User: What surface does this minibinder cover on the single-stranded DNA-binding protein of Spiroplasma citri?

Target: MNQFIAIGRTTKDIEIKRTQNNKEYAMFQLAVTRPHSIQKDTDFIPCQVWNKQANLLQQYCHKGSQIALTGILQSYKDKDNKIQWMVRVYSCEFLQTNNNLKKDTYLKNHKKK

Starting binder: MSEKVKKLLNDPAFMMQLQQAAGDHPKLKELLKKPELTPAEEKEMLDAHDAGIDEFERRAAAQ

Here is the predicted structure of the unmutated complex.
């Protein structure tokens, strides 16, 4: 069984990339603060997401957005034949940092100047 | 080999999924060893990569 589950924050705005056949994807880092860490140590987990989930992430996330994600931890060999690890995301849940969820629709409508 | 494919081969996300697809694709394993690909080989690589992406999404949707 291979399962990765975490809650964390994105470190940058999401940039969509496309393959030559127009498959859409994004790479991002998930910042996860270690529990019980007095120094609040943070792990930066490299993640990738494809197609629908990539578009949802780009649409709903900005730098610092809190998300809960599920996926699998995959390895690959880089150009130096060294093993690298990245999470392949199955799904994301977008967590509100706002305490008033009823205003989210109206906040989009107030995106003037 | 095209510049777009060269950029993809240097992209960690693309390369990881390409290597995952090669596990079930003996010809793709041989293509990954080559320093250069013909246009036909590029198409074959891209098609195999995309099929692997679609297979993952089908499995995720089945759960």
């Amino acid at each position: 069984m291979n399962q990765f589950i975490a809650i964390g924050r994105t470190t940058k705005d999401i940039e969509i990339k496309r393959t030559q056949n127009n498959k859409e994807y994004a790479m991002f880092q998930l910042a996860v603060t270690r529990p019980h860490s007095i120094q609040k140590d943070t792990d930066f987990i490299p993640c990738q997401v494809w197609n629908k989930q990539a578009n949802l992430l780009q649409q709903y996330c900005h730098k610092g957005s809190q998300i809960a994600l599920t996926g699998i931890l995959q390895s690959y060999k880089d150009k130096d034949n060294k093993i690298q690890w990245m999470v392949r995301v199955y799904s994301c849940e977008f967590l509100q940092t706002n305490n008033n969820l009823k205003k989210d629709t109206y906040l989009k409508n107030h995106k003037k100047k | 080999m095209s510049e777009k494919v060269k950029k993809l081969l240097n992209d960690p996300a693309f390369m990881m999924q390409l290597q995952q697809a090669a596990g079930d694709h003996p010809k793709l394993k041989e293509l990954l060893k080559k320093p250069e690909l013909t246009p036909a080989e590029e198409k074959e690589m891209l098609d195999a990569h995309d099929a692997g992406i679609d297979e993952f999404e089908r499995r995720a949707a089945a759960q």

Reply: It covers a face of strands and adjoining loops, mainly with its second and fourth helices. There the target presents aromatic Tyr25, Trp50, Tyr76 and Tyr90, polar Gln48 and Gln74, and positively charged Lys17, Lys23 and Arg88. Every structure and every gain, loss or tie discussed here is a computational estimate, not a measurement.

User: Should I expect Asp47Ser in the binder to boost binding?

Reply: No, expect essentially no change. Asp47, in helix 4, only grazes the target's Asn21, and serine makes no lasting contact, so there seems little to lose. The starting design remains the incumbent, our best so far.

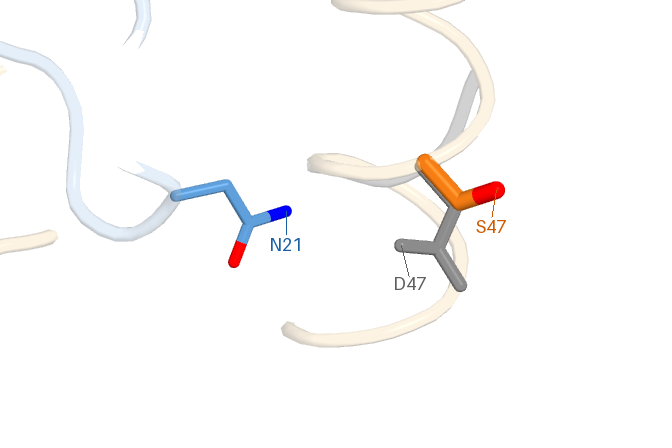
Asp47Ser near the target's Asn21, with the old side chain gray, the new one orange and target residues blue. The close-ups each come from a single predicted structure, whose polar contacts are dashed; only those that persist from model to model count as bonds in the text.

User: Can you tell me how binding shifts, if at all, with Phe14Tyr, Met15His, Phe56Leu and Glu57Ser together?

Reply: It shifts sharply downward in the prediction. In the incumbent's helix 2, Phe14 rests on the target's Thr19 and Met15 brushes Tyr76. In helix 4, Phe56 lies against the target's Ile72, Arg88 and Tyr90, while Glu57 hydrogen-bonds to Asn51. The variant cannot be placed reliably, so no substitution can be singled out, and all are dropped.

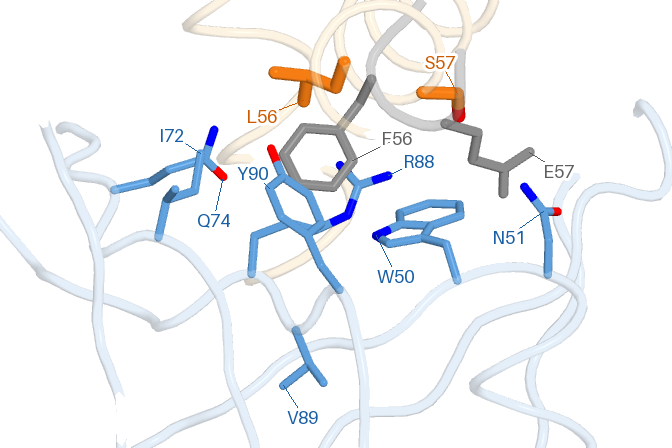
Phe56Leu and Glu57Ser with the target's Asn51, Ile72, Arg88 and Tyr90.

User: Briefly: Ala60Val and binding?

Reply: It is predicted to improve it. This residue, late in helix 4, sits against the target's Tyr90 both before and after. Valine's extra methyl groups probably cover more of the aromatic ring. This variant becomes the incumbent.

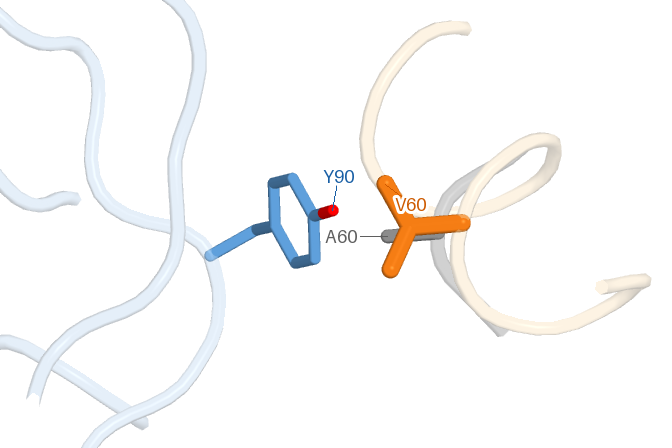
Ala60Val beside the target's Tyr90.

User: How's binding affected by Val5Ile, Leu8Phe and Asp50Leu?

Reply: Very negatively, by the prediction. In helix 1, Val5 skims the target's Gln20 and Leu8 leans on Thr19. Asp50, in helix 4, hydrogen-bonds to the target's Asn21 and lies against Lys23. Leucine cannot make that bond, and phenylalanine may crowd its site, but with no dependable binding arrangement these remain guesses. The incumbent stands.

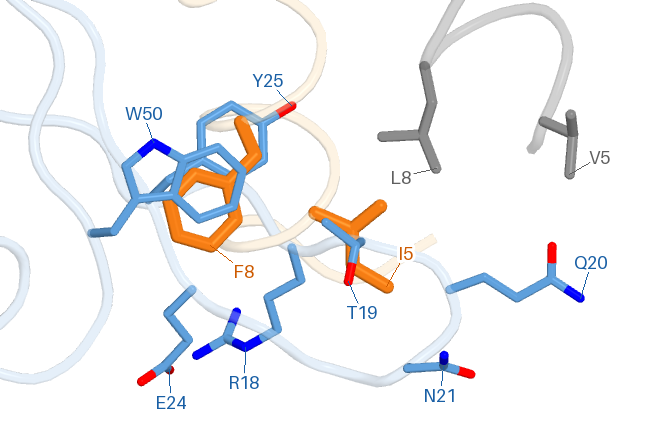
Val5Ile and Leu8Phe, overlaid on the incumbent's pose, near the target's Thr19 and Gln20.

User: Say we engineered Asp54Pro into the binder. Gain, loss, or no real change?

Reply: A large predicted loss. Asp54 forms a salt bridge with the target's Lys23, whereas the variant finds no convincing position on the target. Proline removes the charge and lacks the backbone NH that helix 4 needs, so either effect could be responsible. Asp54 stays.

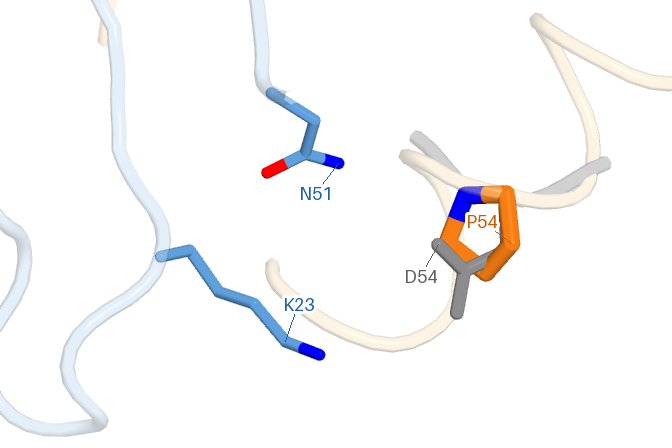
Asp54Pro with the target's Lys23 and Asn51.

User: Identify the impact of Lys4Glu, Met16Asn and Asp47Ser on binding strength.

Reply: Predicted binding strength increases. Met16, in helix 2, lies across the target's Gln74, Ser75, Tyr76 and Met86. Asparagine keeps the Tyr76 contact and hydrogen-bonds to Gln48 and the backbone of Ser75, although the binder's Pro12 loses touch with Tyr76. Residue 4 only brushes the target's Gln20 either way, and Ser47 again has no steady partner. The new hydrogen bonds are a plausible explanation, but Met16Asn is not isolated here. All three pass into the new incumbent.

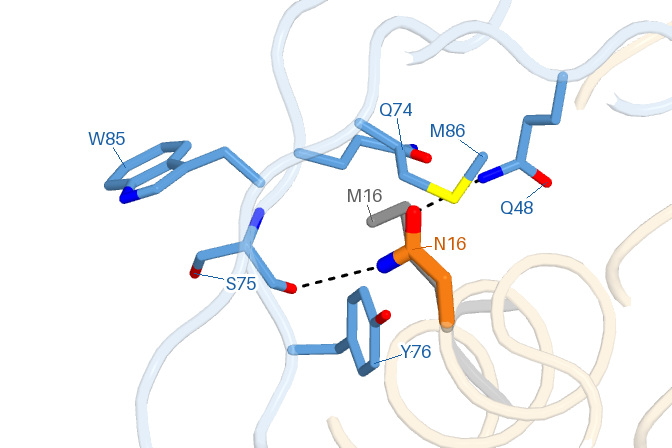
Met16Asn among the target's Gln48, Gln74, Ser75, Tyr76 and Met86.

User: Should I expect Phe14Tyr, Gln19Asp and Phe56Glu to boost binding?

Reply: No, expect a steep decline. The binder's Gln19, in helix 2, rests on the target's Tyr76 and hydrogen-bonds to the backbone of Lys77, which a shorter aspartate might not reach. The other substitutions make both phenylalanines more polar, at the target's Thr19 and at its Ile72, Arg88 and Tyr90 patch. No trustworthy complex emerges to separate these effects, and the incumbent holds.

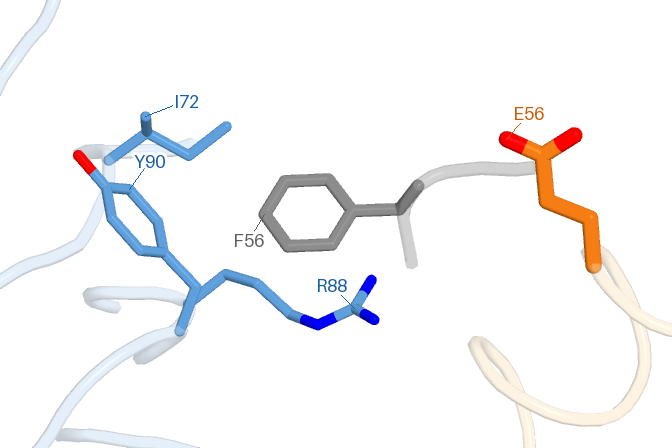
Phe56Glu, overlaid on the incumbent's pose, with the target's Ile72, Arg88 and Tyr90.

User: How does binding shift, if at all, with Asn16Val, Asp50His and Asp54Tyr?

Reply: It is predicted to shift far downward. Valine cannot reproduce Asn16's side-chain hydrogen bonding near the target's Gln48 and Ser75. Replacing both aspartates also removes the negative charge facing the target's Asn21 and Lys23. The combined loss of polar partners may explain the result, though the variant's placement is too uncertain to tell. None is kept.

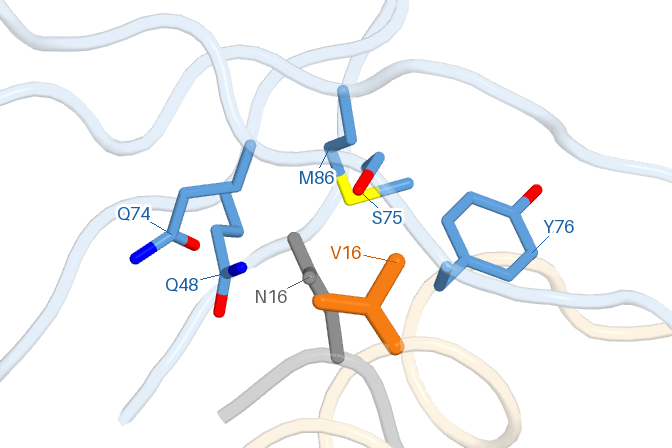
Asn16Val near the target's Gln48, Ser75 and Tyr76.

User: Briefly: Asp11Glu and binding?

Reply: No real effect is predicted. From the loop before helix 2, either acid forms a salt bridge with the target's Lys17 and a hydrogen bond with Tyr25. Glutamate gives up aspartate's packing against Tyr25 and Met27, which suggests the polar links matter more. The incumbent keeps Asp11.

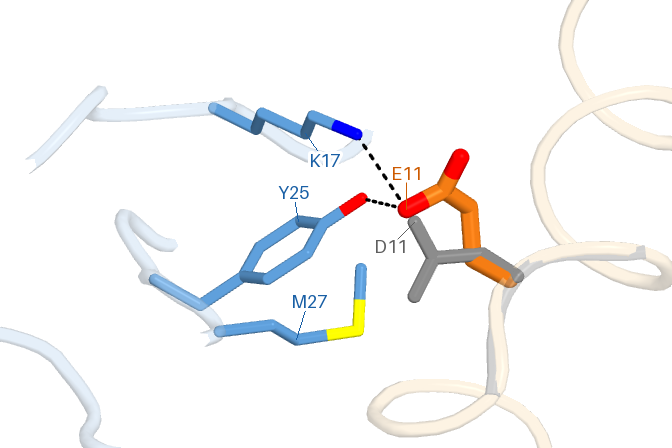
Asp11Glu with the target's Lys17, Tyr25 and Met27.

User: How's binding affected by Asp11Asn, Asn16Ala and Leu46Ile?

Reply: The predicted effect is strongly negative. Asparagine at 11 has no charge to pair with the target's Lys17, and alanine at 16 has no amide to offer Gln48 or Ser75. Isoleucine reshapes the helix 4 side chain that touches the target's Gln20. Any of these could contribute, as no reliable binding geometry is found. The incumbent is unchanged.

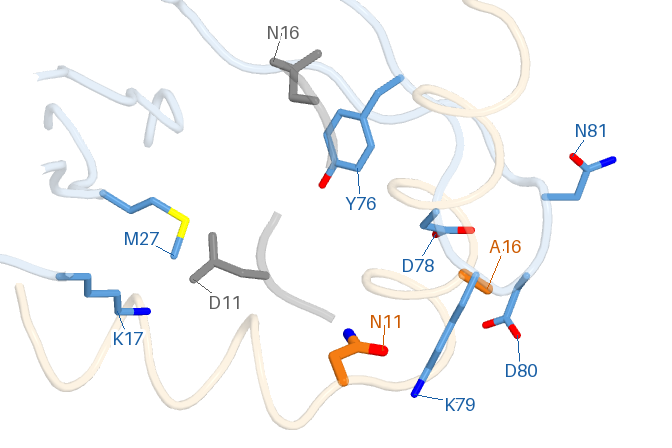
Asn16Ala and Asp11Asn, overlaid on the incumbent's pose, with the target's Lys17, Met27 and Tyr76.

User: Say we engineered in Asn16His, Gln17Tyr and Ile53Val. Gain, loss, or no real change?

Reply: A heavy loss is expected. The binder's Gln17, in helix 2, hydrogen-bonds to the target's Gln48, Gln74 and Arg88 and lies against Trp50. Rings at 16 and 17 may fit this polar network poorly, while valine shortens Ile53, which also rests on Trp50. The variant has no credible docked position, so the cause is unresolved and it is set aside.

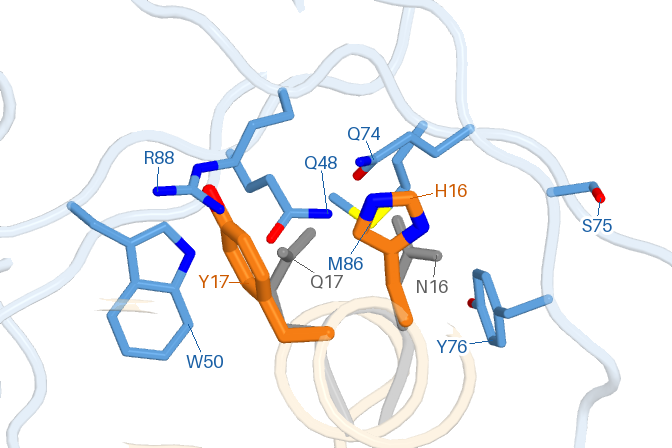
Gln17Tyr and Asn16His, overlaid on the incumbent's pose, with the target's Gln48, Trp50, Gln74 and Arg88.

User: Identify the impact of Ser2Thr on binding strength.

Reply: Predicted binding strength is about the same. Ser2, at the binder's N-terminal end, hardly reaches the target's Gln20, and threonine has no persistent contact. A conservative swap so far out probably has little to influence. Ser2 remains.

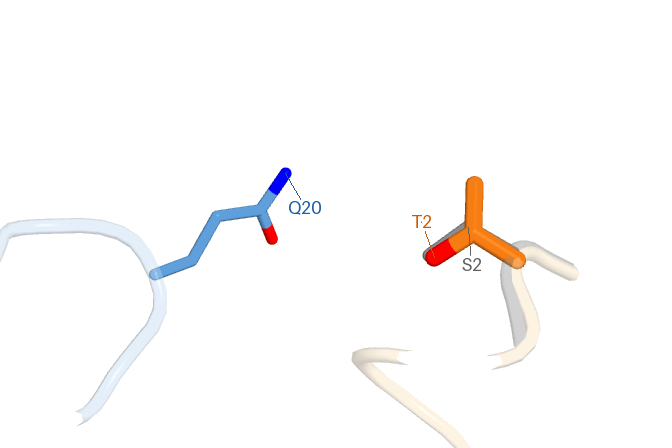
Ser2Thr near the target's Gln20.

User: Should I expect Phe56Tyr to boost binding?

Reply: No, expect a large decline. Tyrosine keeps phenylalanine's contact with the target's Arg88 but loses Ile72 and Tyr90, and the binder's Gln17 stops packing against Arg88. The added hydroxyl may be hard to accommodate, displacing the ring and disturbing its neighbours. The incumbent stays.

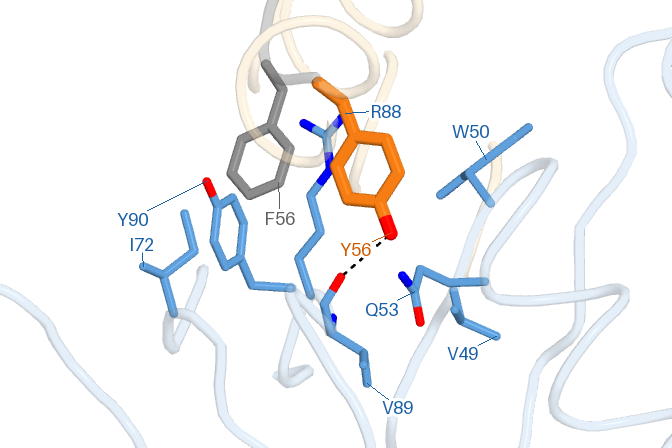
Phe56Tyr with the target's Ile72, Arg88 and Tyr90.

User: Can you tell me how binding shifts, if at all, with Asp11Glu, Gln20Glu, Gly23Lys and Phe56Gly?

Reply: It shifts upward in the prediction. Glu11 preserves the links to the target's Lys17 and Tyr25. In helix 2, Glu20 still touches the target's Gln74 but loses glutamine's hydrogen bond to the Ser75 backbone, and residue 23 has no regular contact before or after. Gly56 surrenders the ring's packing and only grazes Tyr90, while the binder's Ile53 gains a backbone hydrogen bond to the target's Arg88.

Removing the ring may let Arg88 approach helix 4, but the contacts do not fully explain the gain. Asp11Glu is neutral alone, and the others are not isolated. All four are carried forward in the new incumbent.

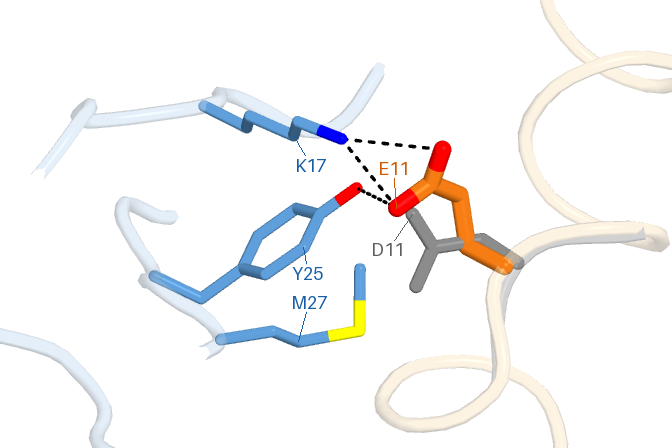
Asp11Glu beside the target's Lys17, Tyr25 and Met27.

User: Briefly: Ala13Leu and binding?

Reply: It is predicted to impair it severely. Ala13, in helix 2, nestles against the target's Tyr25, Met27 and Gln48. With leucine there, no well-defined complex appears, probably because the space is too small. Ala13 is retained.

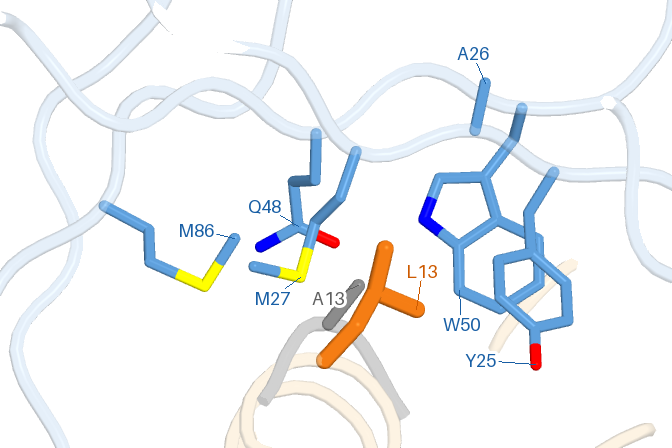
Ala13Leu among the target's Tyr25, Met27 and Gln48.

User: How's binding affected by Ser2Tyr, Pro12Ser and Val60Ile?

Reply: Negatively, and by a wide predicted margin. Pro12 begins helix 2 and rests on the target's Met27, so serine may cost both rigidity and nonpolar contact. Isoleucine adds bulk against the target's Tyr90, and tyrosine puts a ring near its Gln20. The modelled placement is too doubtful to apportion blame, and the incumbent stands.

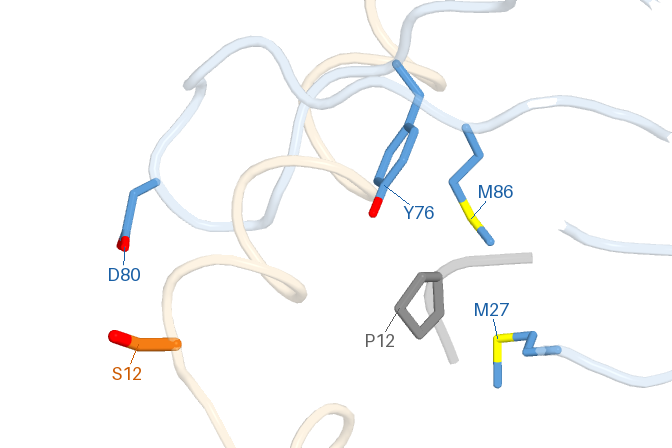
Pro12Ser, overlaid on the incumbent's pose, near the target's Met27 and Tyr76.

User: Say we engineered in Ala13Thr. Gain, loss, or no real change?

Reply: A large predicted loss. Threonine still touches the target's Tyr25 and Gln48 but trades Met27 for Trp50, and the binder's Leu8 comes away from the target's Thr19. As with leucine, extra bulk seems not to fit, here perhaps nudging the binder out of position. Alanine stays.

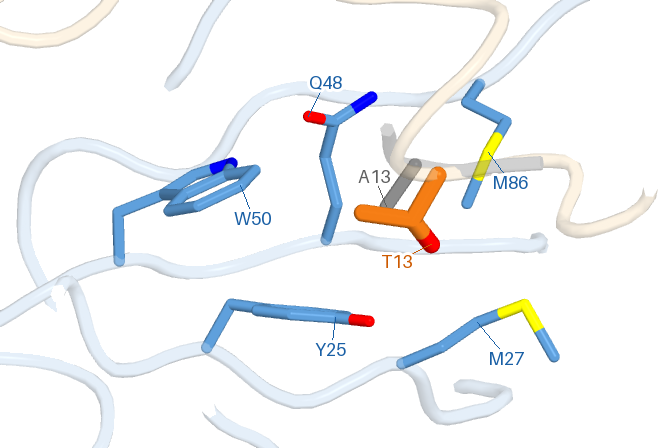
Ala13Thr with the target's Tyr25, Met27, Gln48 and Trp50.

User: Which design comes out best, and what does this target want?

Reply: The best carries Lys4Glu, Asp11Glu, Met16Asn, Gln20Glu, Gly23Lys, Asp47Ser, Phe56Gly and Ala60Val. It is predicted to bind far better than the starting design, with a confidently modelled interface.

Final binder: MSEEVKKLLNEPAFMNQLQEAAKDHPKLKELLKKPELTPAEEKEMLSAHDAGIDEGERRVAAQ

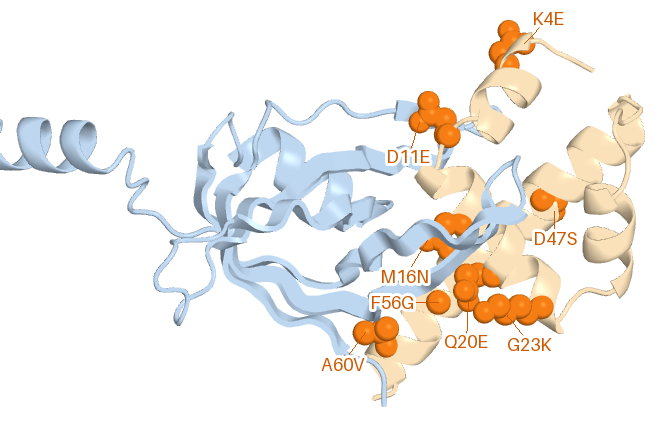
The whole final complex, with the target pale blue, the binder pale orange and side chains that differ from the start as orange spheres.

The predictions favor a close-fitting helix 2, with small Ala13 against the target's Tyr25 and Met27, and the amides of Asn16 and Gln17 bonding into the patch around Gln48. They favor an acid at binder position 11 for the target's Lys17, and aspartates at 50 and 54 facing Asn21 and Lys23. Nonpolar contact comes from the binder's Leu8 and Phe14 on the target's Thr19, Pro12 on Met27, Ile53 on Trp50 and Val60 on Tyr90. Apart from Ala13, Val60 and the choice of acid at 11, support for these preferences comes mostly from contacts and grouped substitutions.

Peripheral positions 2 and 47 tolerate small polar swaps, and the ring at 56 is dispensable in the final combination. The predictions argue against enlarging Ala13, placing tyrosine at 56 or proline at 54, and stripping away several polar partners at once.